User: A leucine stands just past a stripe of glycines on the helical face of this target, a DUF4351 domain-containing protein from unclassified Candidatus Kentron.

The target sequence is: MMSQFARDITKTARQEALREGVQQGMQRGRQEGEAGLLLRQLSRRFHPLPDEITQRIHTADPNTIETWADRILDAKSLDEVFWE

The starting minibinder is: MESKEELLKRFEKRLESVLENVFEEALKKYKNPDQPLKVIGEIYTEANEEMSEVLQEFADEVDEDDDEAFDKFVEIAQKIQKEMMEKLEEALD

This is the structural model for those sequences.
């Protein structure tokens, strides 16, 4: 039978794993949602989008996607959205 | 006394309620957003905070060696996150 100390450590580790698994899922869902919306906005101005751009957006982190979304407002071309 | 199945249903309903509230409050705040992607980012940040609190509360209600319950918490949370994402994308489309 496990000691109370060992049981306390085990529960803490399980709660951390649960929290981390949910956080990873939330981050993935955020990235997918932001990528989808960005692609829709870009397609309205630069249709059709090259496959390279679509793949690049689907693999970018949310902060990068949000930076690109800010640039859409004033961009004259796809290059101006994605420079740097 | 509550069965495991009843606990899991209560957890699921609690997550649905919490996330629907986050979603509704965000949409009220951002009726015509200039930058809808920032709305998505803010919603996910708040949703992550609320879900973490619910997970901690319900994890405290089960034994530390109840692998089935912990696996179900993850499964349910991931399902609800996906459902919320689909609704959010439709609302901002």
């Amino acid at each position: 039978m496990m000691s109370q100390f060992a049981r306390d450590i085990t529960k803490t580790a399980r709660q951390e794993a649960l929290r981390e698994g949910v956080q990873q899922g939330m981050q993935r869902g955020r990235q997918e949602g932001e990528a989808g919306l960005l692609l829709r906005q870009l397609s309205r101005r630069f249709h059709p989008l090259p496959d390279e751009i679509t793949q690049r957006i689907h693999t970018a982190d949310p902060n990068t996607i949000e930076t690109w979304a800010d640039r859409i407002l004033d961009a004259k071309s796809l290059d101006e959205v994605f420079w740097e | 006394m509550e069965s495991k199945e009843e606990l899991l249903k209560r957890f699921e309903k609690r997550l649905e309620s919490v996330l629907e509230n986050v979603f509704e409050e965000a949409l009220k705040k951002y009726k015509n957003p200039d930058q809808p992607l920032k709305v998505i980012g803010e919603i996910y940040t708040e949703a992550n905070e609320e879900m973490s609190e619910v997970l901690q509360e319900f994890a405290d209600e089960v034994d530390e060696d109840d692998d089935e319950a912990f696996d179900k918490f993850v499964e349910i949370a991931q399902k609800i996150q996906k459902e919320m994402m689909e609704k959010l994308e439709e609302a901002l489309d």

How does the binder meet that face?

Reply: Its second and third helices lie along it, from around target L18 to that leucine, target L37. Everything said here about binding comes from computed structures, with nothing measured. Substitutions are always in the binder, and each mutant is compared with the reference, the best design so far.

User: What does G41L+M85V do?

Reply: It is expected to enhance affinity greatly and becomes the reference. Glycine only grazes the target, whereas L41 rests against target E34 and L37. V85 keeps target G33, trading G29 for L37. Covering that leucine plausibly helps, but the pose also shifts, and neither substitution is tested alone.

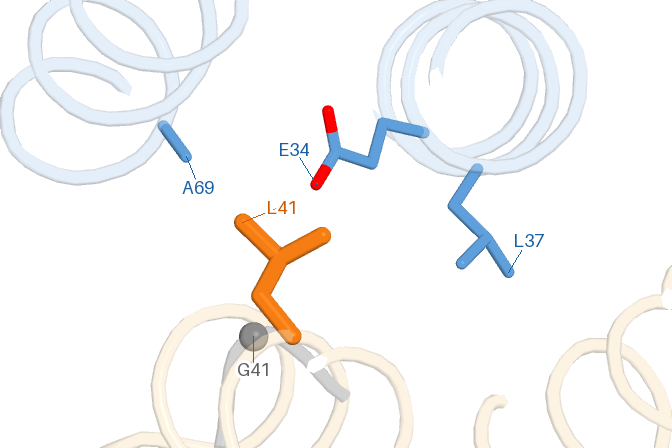
G41L near target E34, L37 and A69, with the old binder laid onto the new pose (old side chain gray, new orange, target blue). Here and below, any dashes link polar atoms that lie close in one sampled model; the description keeps to bonds found in a majority of the models.

User: And N48E+E89K?

Reply: A large reduction in affinity is expected. In the reference, N48 lies against target R30 and E89 against target R40. The mutant has no reliable pose, so repulsion between the lysine and target R40 is only a guess.

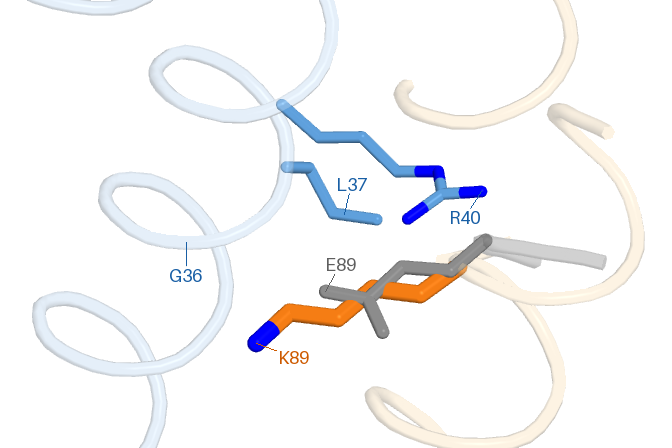
E89K with target G36, L37 and R40.

User: What about Q81R+E89M?

Reply: This is expected to reduce affinity. R81 keeps the hydrogen bond to target M26's backbone and reaches target R30, while M89 adds target G36 and L37. Despite the extra contact, adding positive charge and removing negative charge may suit this arginine-rich face poorly.

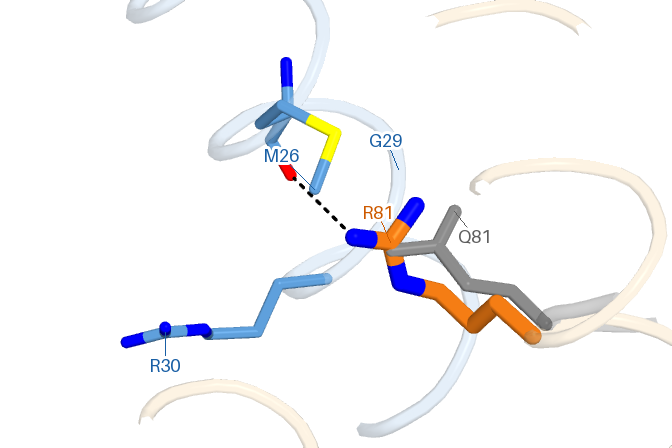
Q81R with target M26, G29 and R30.

User: Q56Y+A59I?

Reply: Predicted affinity is essentially unchanged, so the reference stays. I59 reaches target R19, where alanine has no steady contact, but Y56 only skims the target, much like the glutamine.

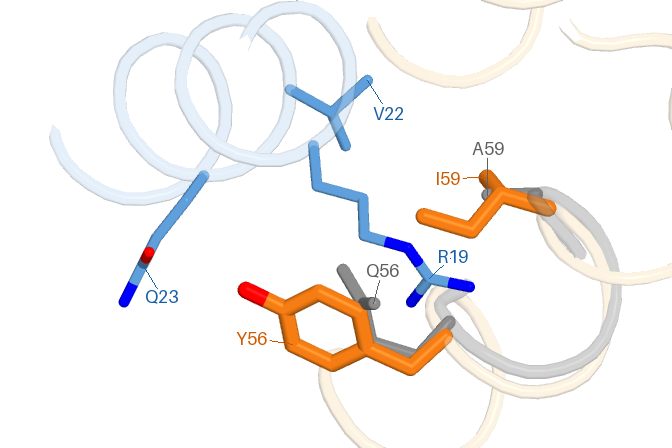
Q56Y and A59I with target R19, V22 and Q23.

User: How does E64D+Q81R fare?

Reply: Affinity is expected to fall. The shorter D64 trades a salt bridge with target K11 for one with R19 and loses a backbone hydrogen bond to target R14. R81 again approaches target R30, and its presence in both weaker mutants suggests that it is unwelcome.

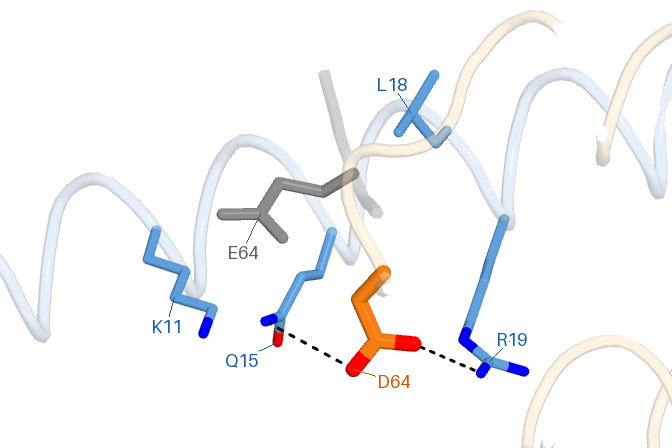
E64D with target K11, Q15, L18 and R19.

User: Next, I40A+T45R?

Reply: The pair is expected to enhance affinity and is carried forward. The contacts do not explain why: A40 gives up target L37, and R45 replaces a hydrogen bond to target R30 with a close approach of like charges.

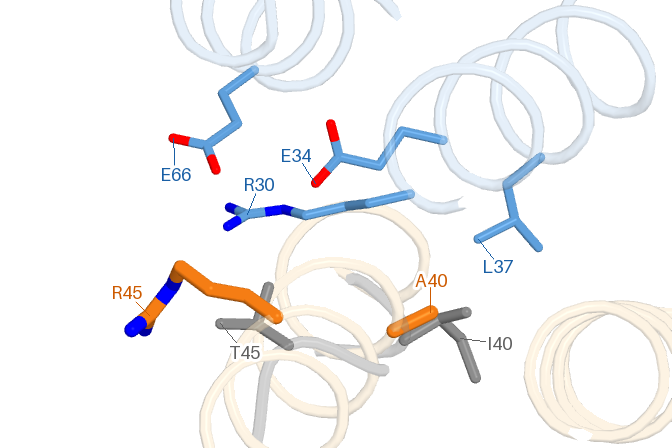
T45R and I40A with target R30, E34, L37 and E66.

User: What happens with Q35N+Q56Y?

Reply: Enhanced affinity is expected, making this the reference. Q35 has no steady contact, but N35 hydrogen-bonds to the backbone of target A69 and touches target L73. Y56 loses the glutamine's hydrogen bond to target Q23, so the asparagine is the likelier, though unproven, contributor.

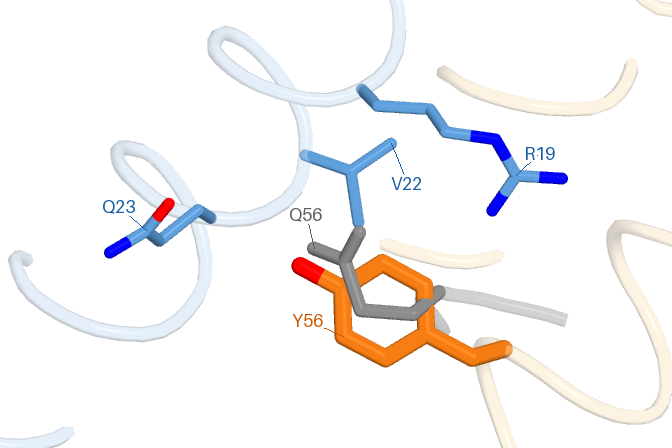
Q56Y with target R19, V22 and Q23.

User: And L41I+Y44H?

Reply: These are expected to enhance affinity, and both are kept. I41 retains only target E34, while H44 stays against target R30, G33 and L37 but loses a hydrogen bond to target G29's backbone. Binder N48 and S52 now hydrogen-bond to target R30, so the changes may let the helix settle more favorably.

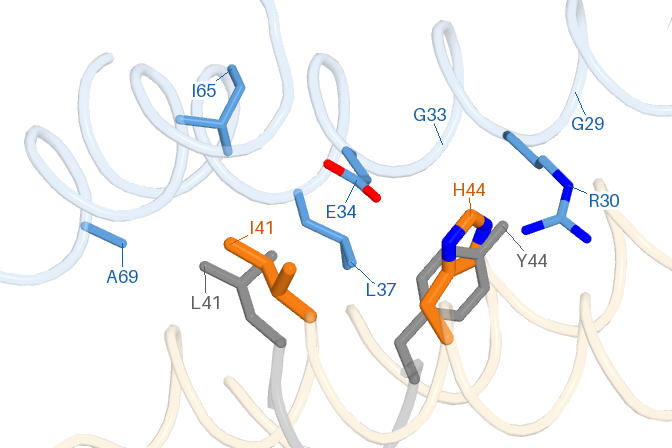
Y44H and L41I with target G29, R30, G33, E34, L37, I65 and A69.

User: What about L37F+Y56E?

Reply: Expected affinity drops sharply. Binder L37 nestles among target L37, L38, Q41, A69 and I72, whereas phenylalanine keeps only Q41 and I72. Y56, which in the reference lies on target L18 and R19, gives way to a salt bridge with R19 and a hydrogen bond to Q23. Those apparently cannot replace the lost nonpolar contact.

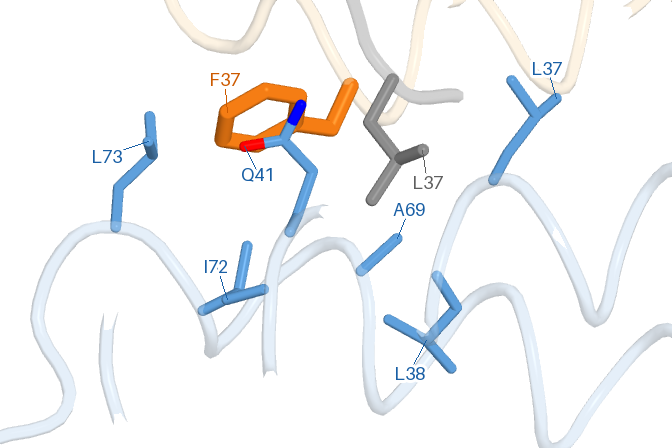
L37F with target L37, L38, Q41, A69, I72 and L73.

User: And L37F+E42Y?

Reply: This too is expected to reduce affinity greatly. Here F37 keeps the leucine's neighbors, and Y42 turns a like-charge encounter with target E66 into a hydrogen bond. However, binder N48 and S52 lose their bonds to target R30, as in the previous mutant. The bulky ring may displace the helix.

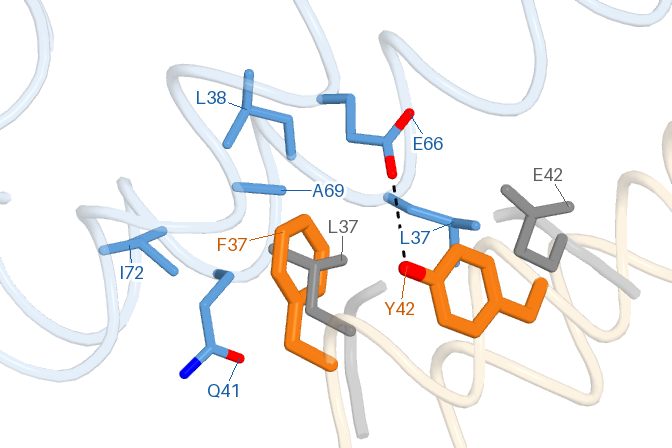
L37F and E42Y with target L37, L38, Q41, E66, A69 and I72.

User: S52N+L55A?

Reply: The prediction is reduced affinity. N52 loses serine's hydrogen bond to target R30, and A55 is too short to cover target V22 and M26 as leucine does. Either loss could be responsible.

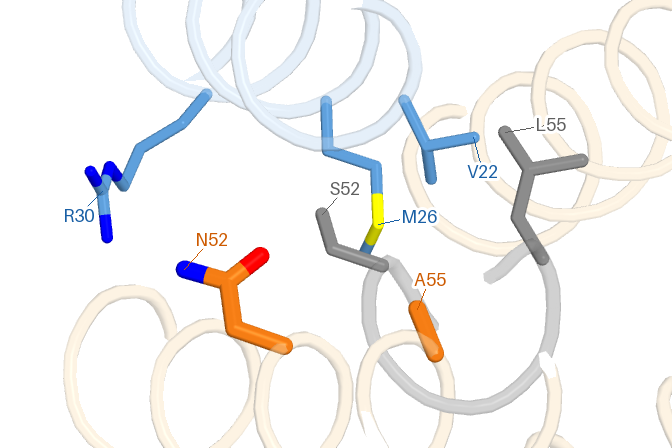
S52N and L55A with target V22, M26 and R30.

User: What does K4R+N48V do?

Reply: It is expected to reduce affinity severely. Position 4 has no steady target contact either way. V48 touches target M26 and R30, but the backbone hydrogen bond between position 48 and R30 disappears, as does the bond from binder S52. Position 48 is the likelier cause, and both of its replacements occur in much weaker mutants.

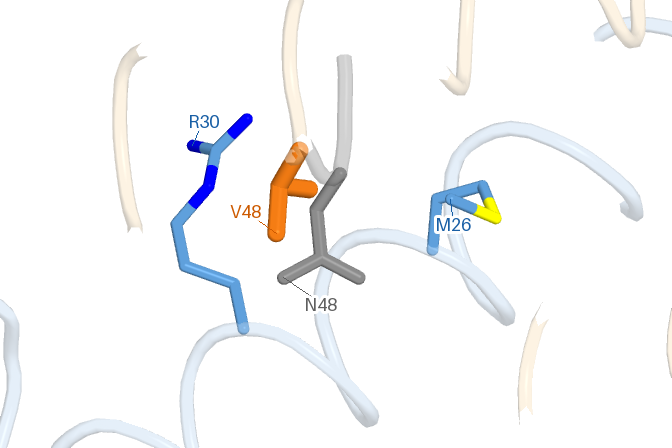
N48V with target M26 and R30.

User: How about E53D+D93F?

Reply: Lower affinity is expected. The shorter D53 no longer reaches target R19, and F93 exchanges salt bridges with target R40 and R44 for contact with Q41. These arginines seem to favor acids within reach.

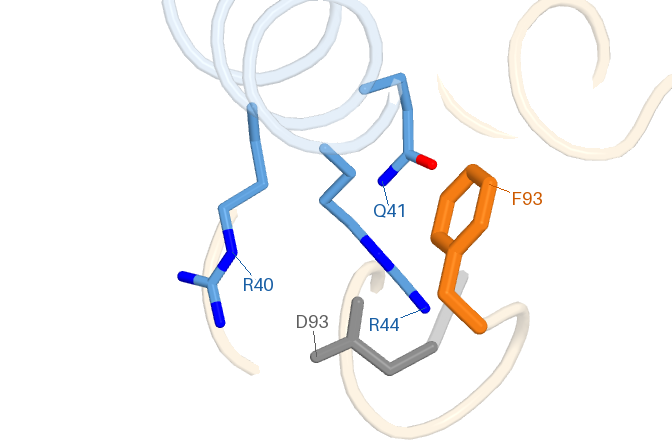
D93F with target R40, Q41 and R44.

User: Y56W+F70I?

Reply: This mutant is expected to reduce affinity. W56 keeps target R19 but leaves L18, and I70 keeps target L18 but leaves G21 and V22. A flat phenyl ring probably covers the glycine better than a branched chain does.

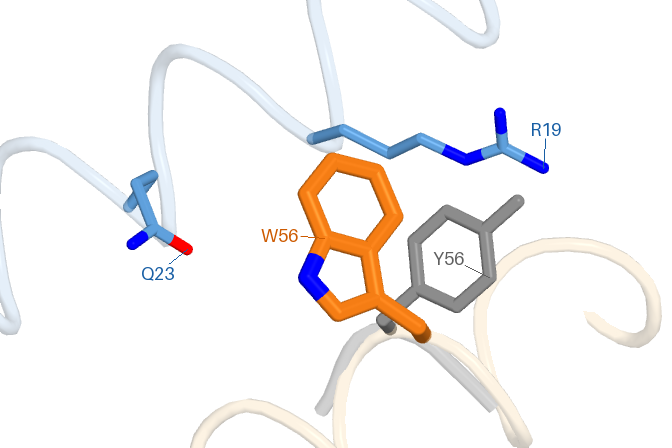
Y56W with target R19 and Q23, the old binder laid onto the new pose.

User: And M51W+Y56F?

Reply: Affinity is expected to decline. W51 scarcely meets target M26, which the flexible methionine lies against, and F56 moves from target L18 toward V22 and Q23. The rigid indole may fit poorly here.

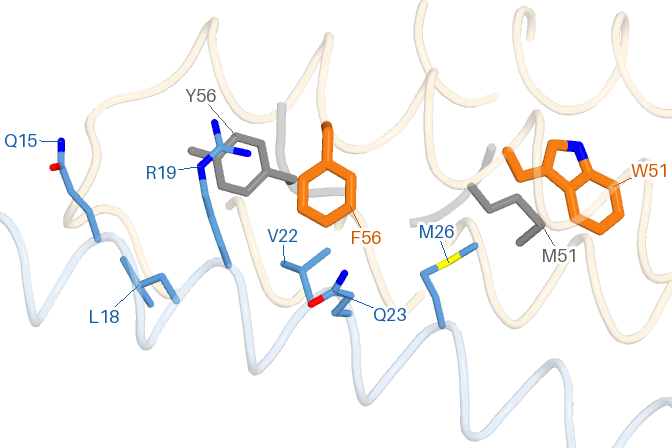
Y56F and M51W with target Q15, L18, R19, V22, Q23 and M26.

User: What about L55I+Y56Q?

Reply: Together they are expected to reduce affinity. I55 holds target M26 but loses V22, while Q56 hydrogen-bonds to target R19 and leaves L18. Thinner coverage of the nonpolar patch is a plausible cause.

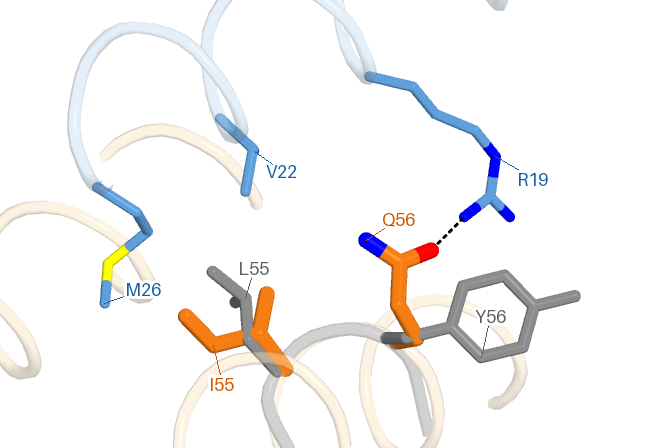
Y56Q and L55I with target R19, V22 and M26, the old binder laid onto the new pose.

User: E64V+E89L?

Reply: A reduction in affinity is expected. V64 adds contact with target Q15 and L18, and L89 with target L37, but they forfeit salt bridges to target R14 and R40, respectively. Charge pairing appears to be worth more at these spots.

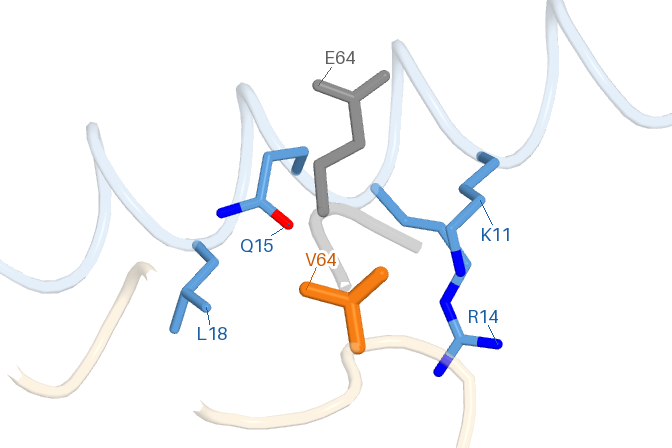
E64V with target K11, R14, Q15 and L18, the old binder laid onto the new pose.

User: How does Y56F+L92F fare?

Reply: It is expected to reduce affinity. F56 again slides off target L18, and F92 only brushes target Q41, where leucine sits snugly. Every replacement of Y56 loses L18, which may matter, although each comes with another substitution.

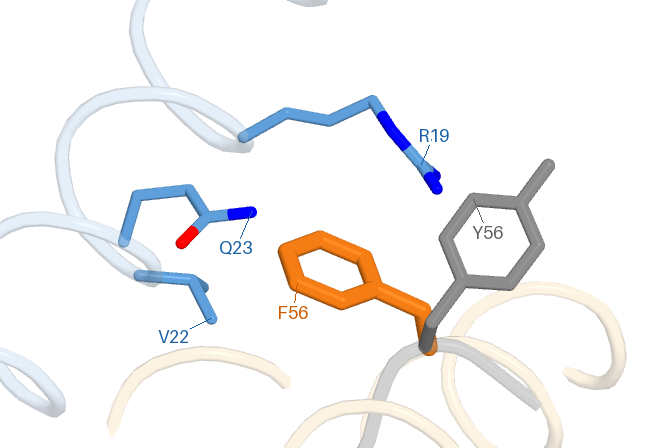
Y56F with target R19, V22 and Q23, the old binder laid onto the new pose.

User: And L37V+F70L?

Reply: Expected affinity falls steeply. V37 retains only target Q41, and L70 keeps target L18 while losing G21 and V22. Both smaller side chains seem to underfill their sites.

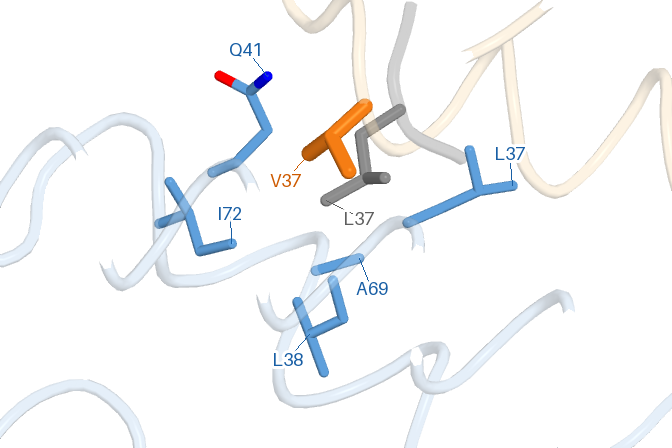
L37V with target L37, L38, Q41, A69 and I72.

User: Which design is best overall?

Reply: The reference reached with L41I+Y44H. It carries Q35N+I40A+G41I+Y44H+T45R+Q56Y+M85V relative to the start, has a confidently modelled interface, and is expected to have much higher affinity.

Its sequence is: MESKEELLKRFEKRLESVLENVFEEALKKYKNPDNPLKVAIEIHREANEEMSEVLYEFADEVDEDDDEAFDKFVEIAQKIQKEMVEKLEEALD

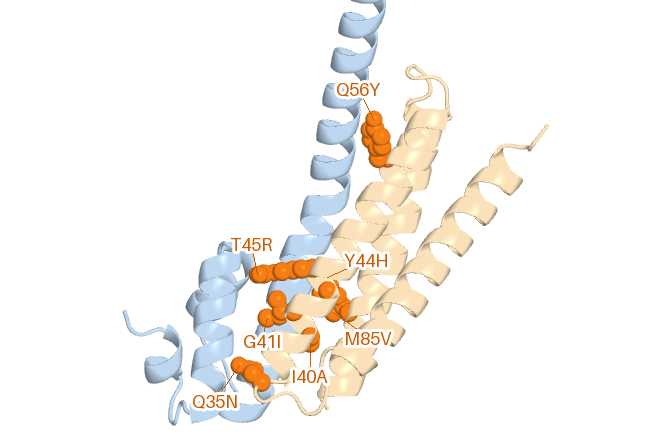
The final complex, with the target pale blue, the binder pale orange and side chains that differ from the start as orange spheres.

User: So what does this target want from a binder?

Reply: The predictions favor well-fitted nonpolar side chains along its helix, though paired substitutions leave individual roles inferred. Binder L37 fills the pocket by target L38, A69 and I72, while binder H44, V85 and L88 surround target L37. Binder M51, L55, Y56 and F70 cover target L18, G21, V22 and M26.

Polar partners complete the fit. Binder N35 bonds to the target backbone at A69, binder N48 and S52 hold target R30, and binder R45 ends up paired with target E34 and E66. Acids at binder positions 53, 60, 64, 89 and 93 meet target R14, R19, R40 and R44.

The predictions argue against phenylalanine or valine at binder position 37, smaller side chains at 55 and 70, arginine at 81, replacing N48 or Y56, and trading the outer salt bridges for hydrophobic contact.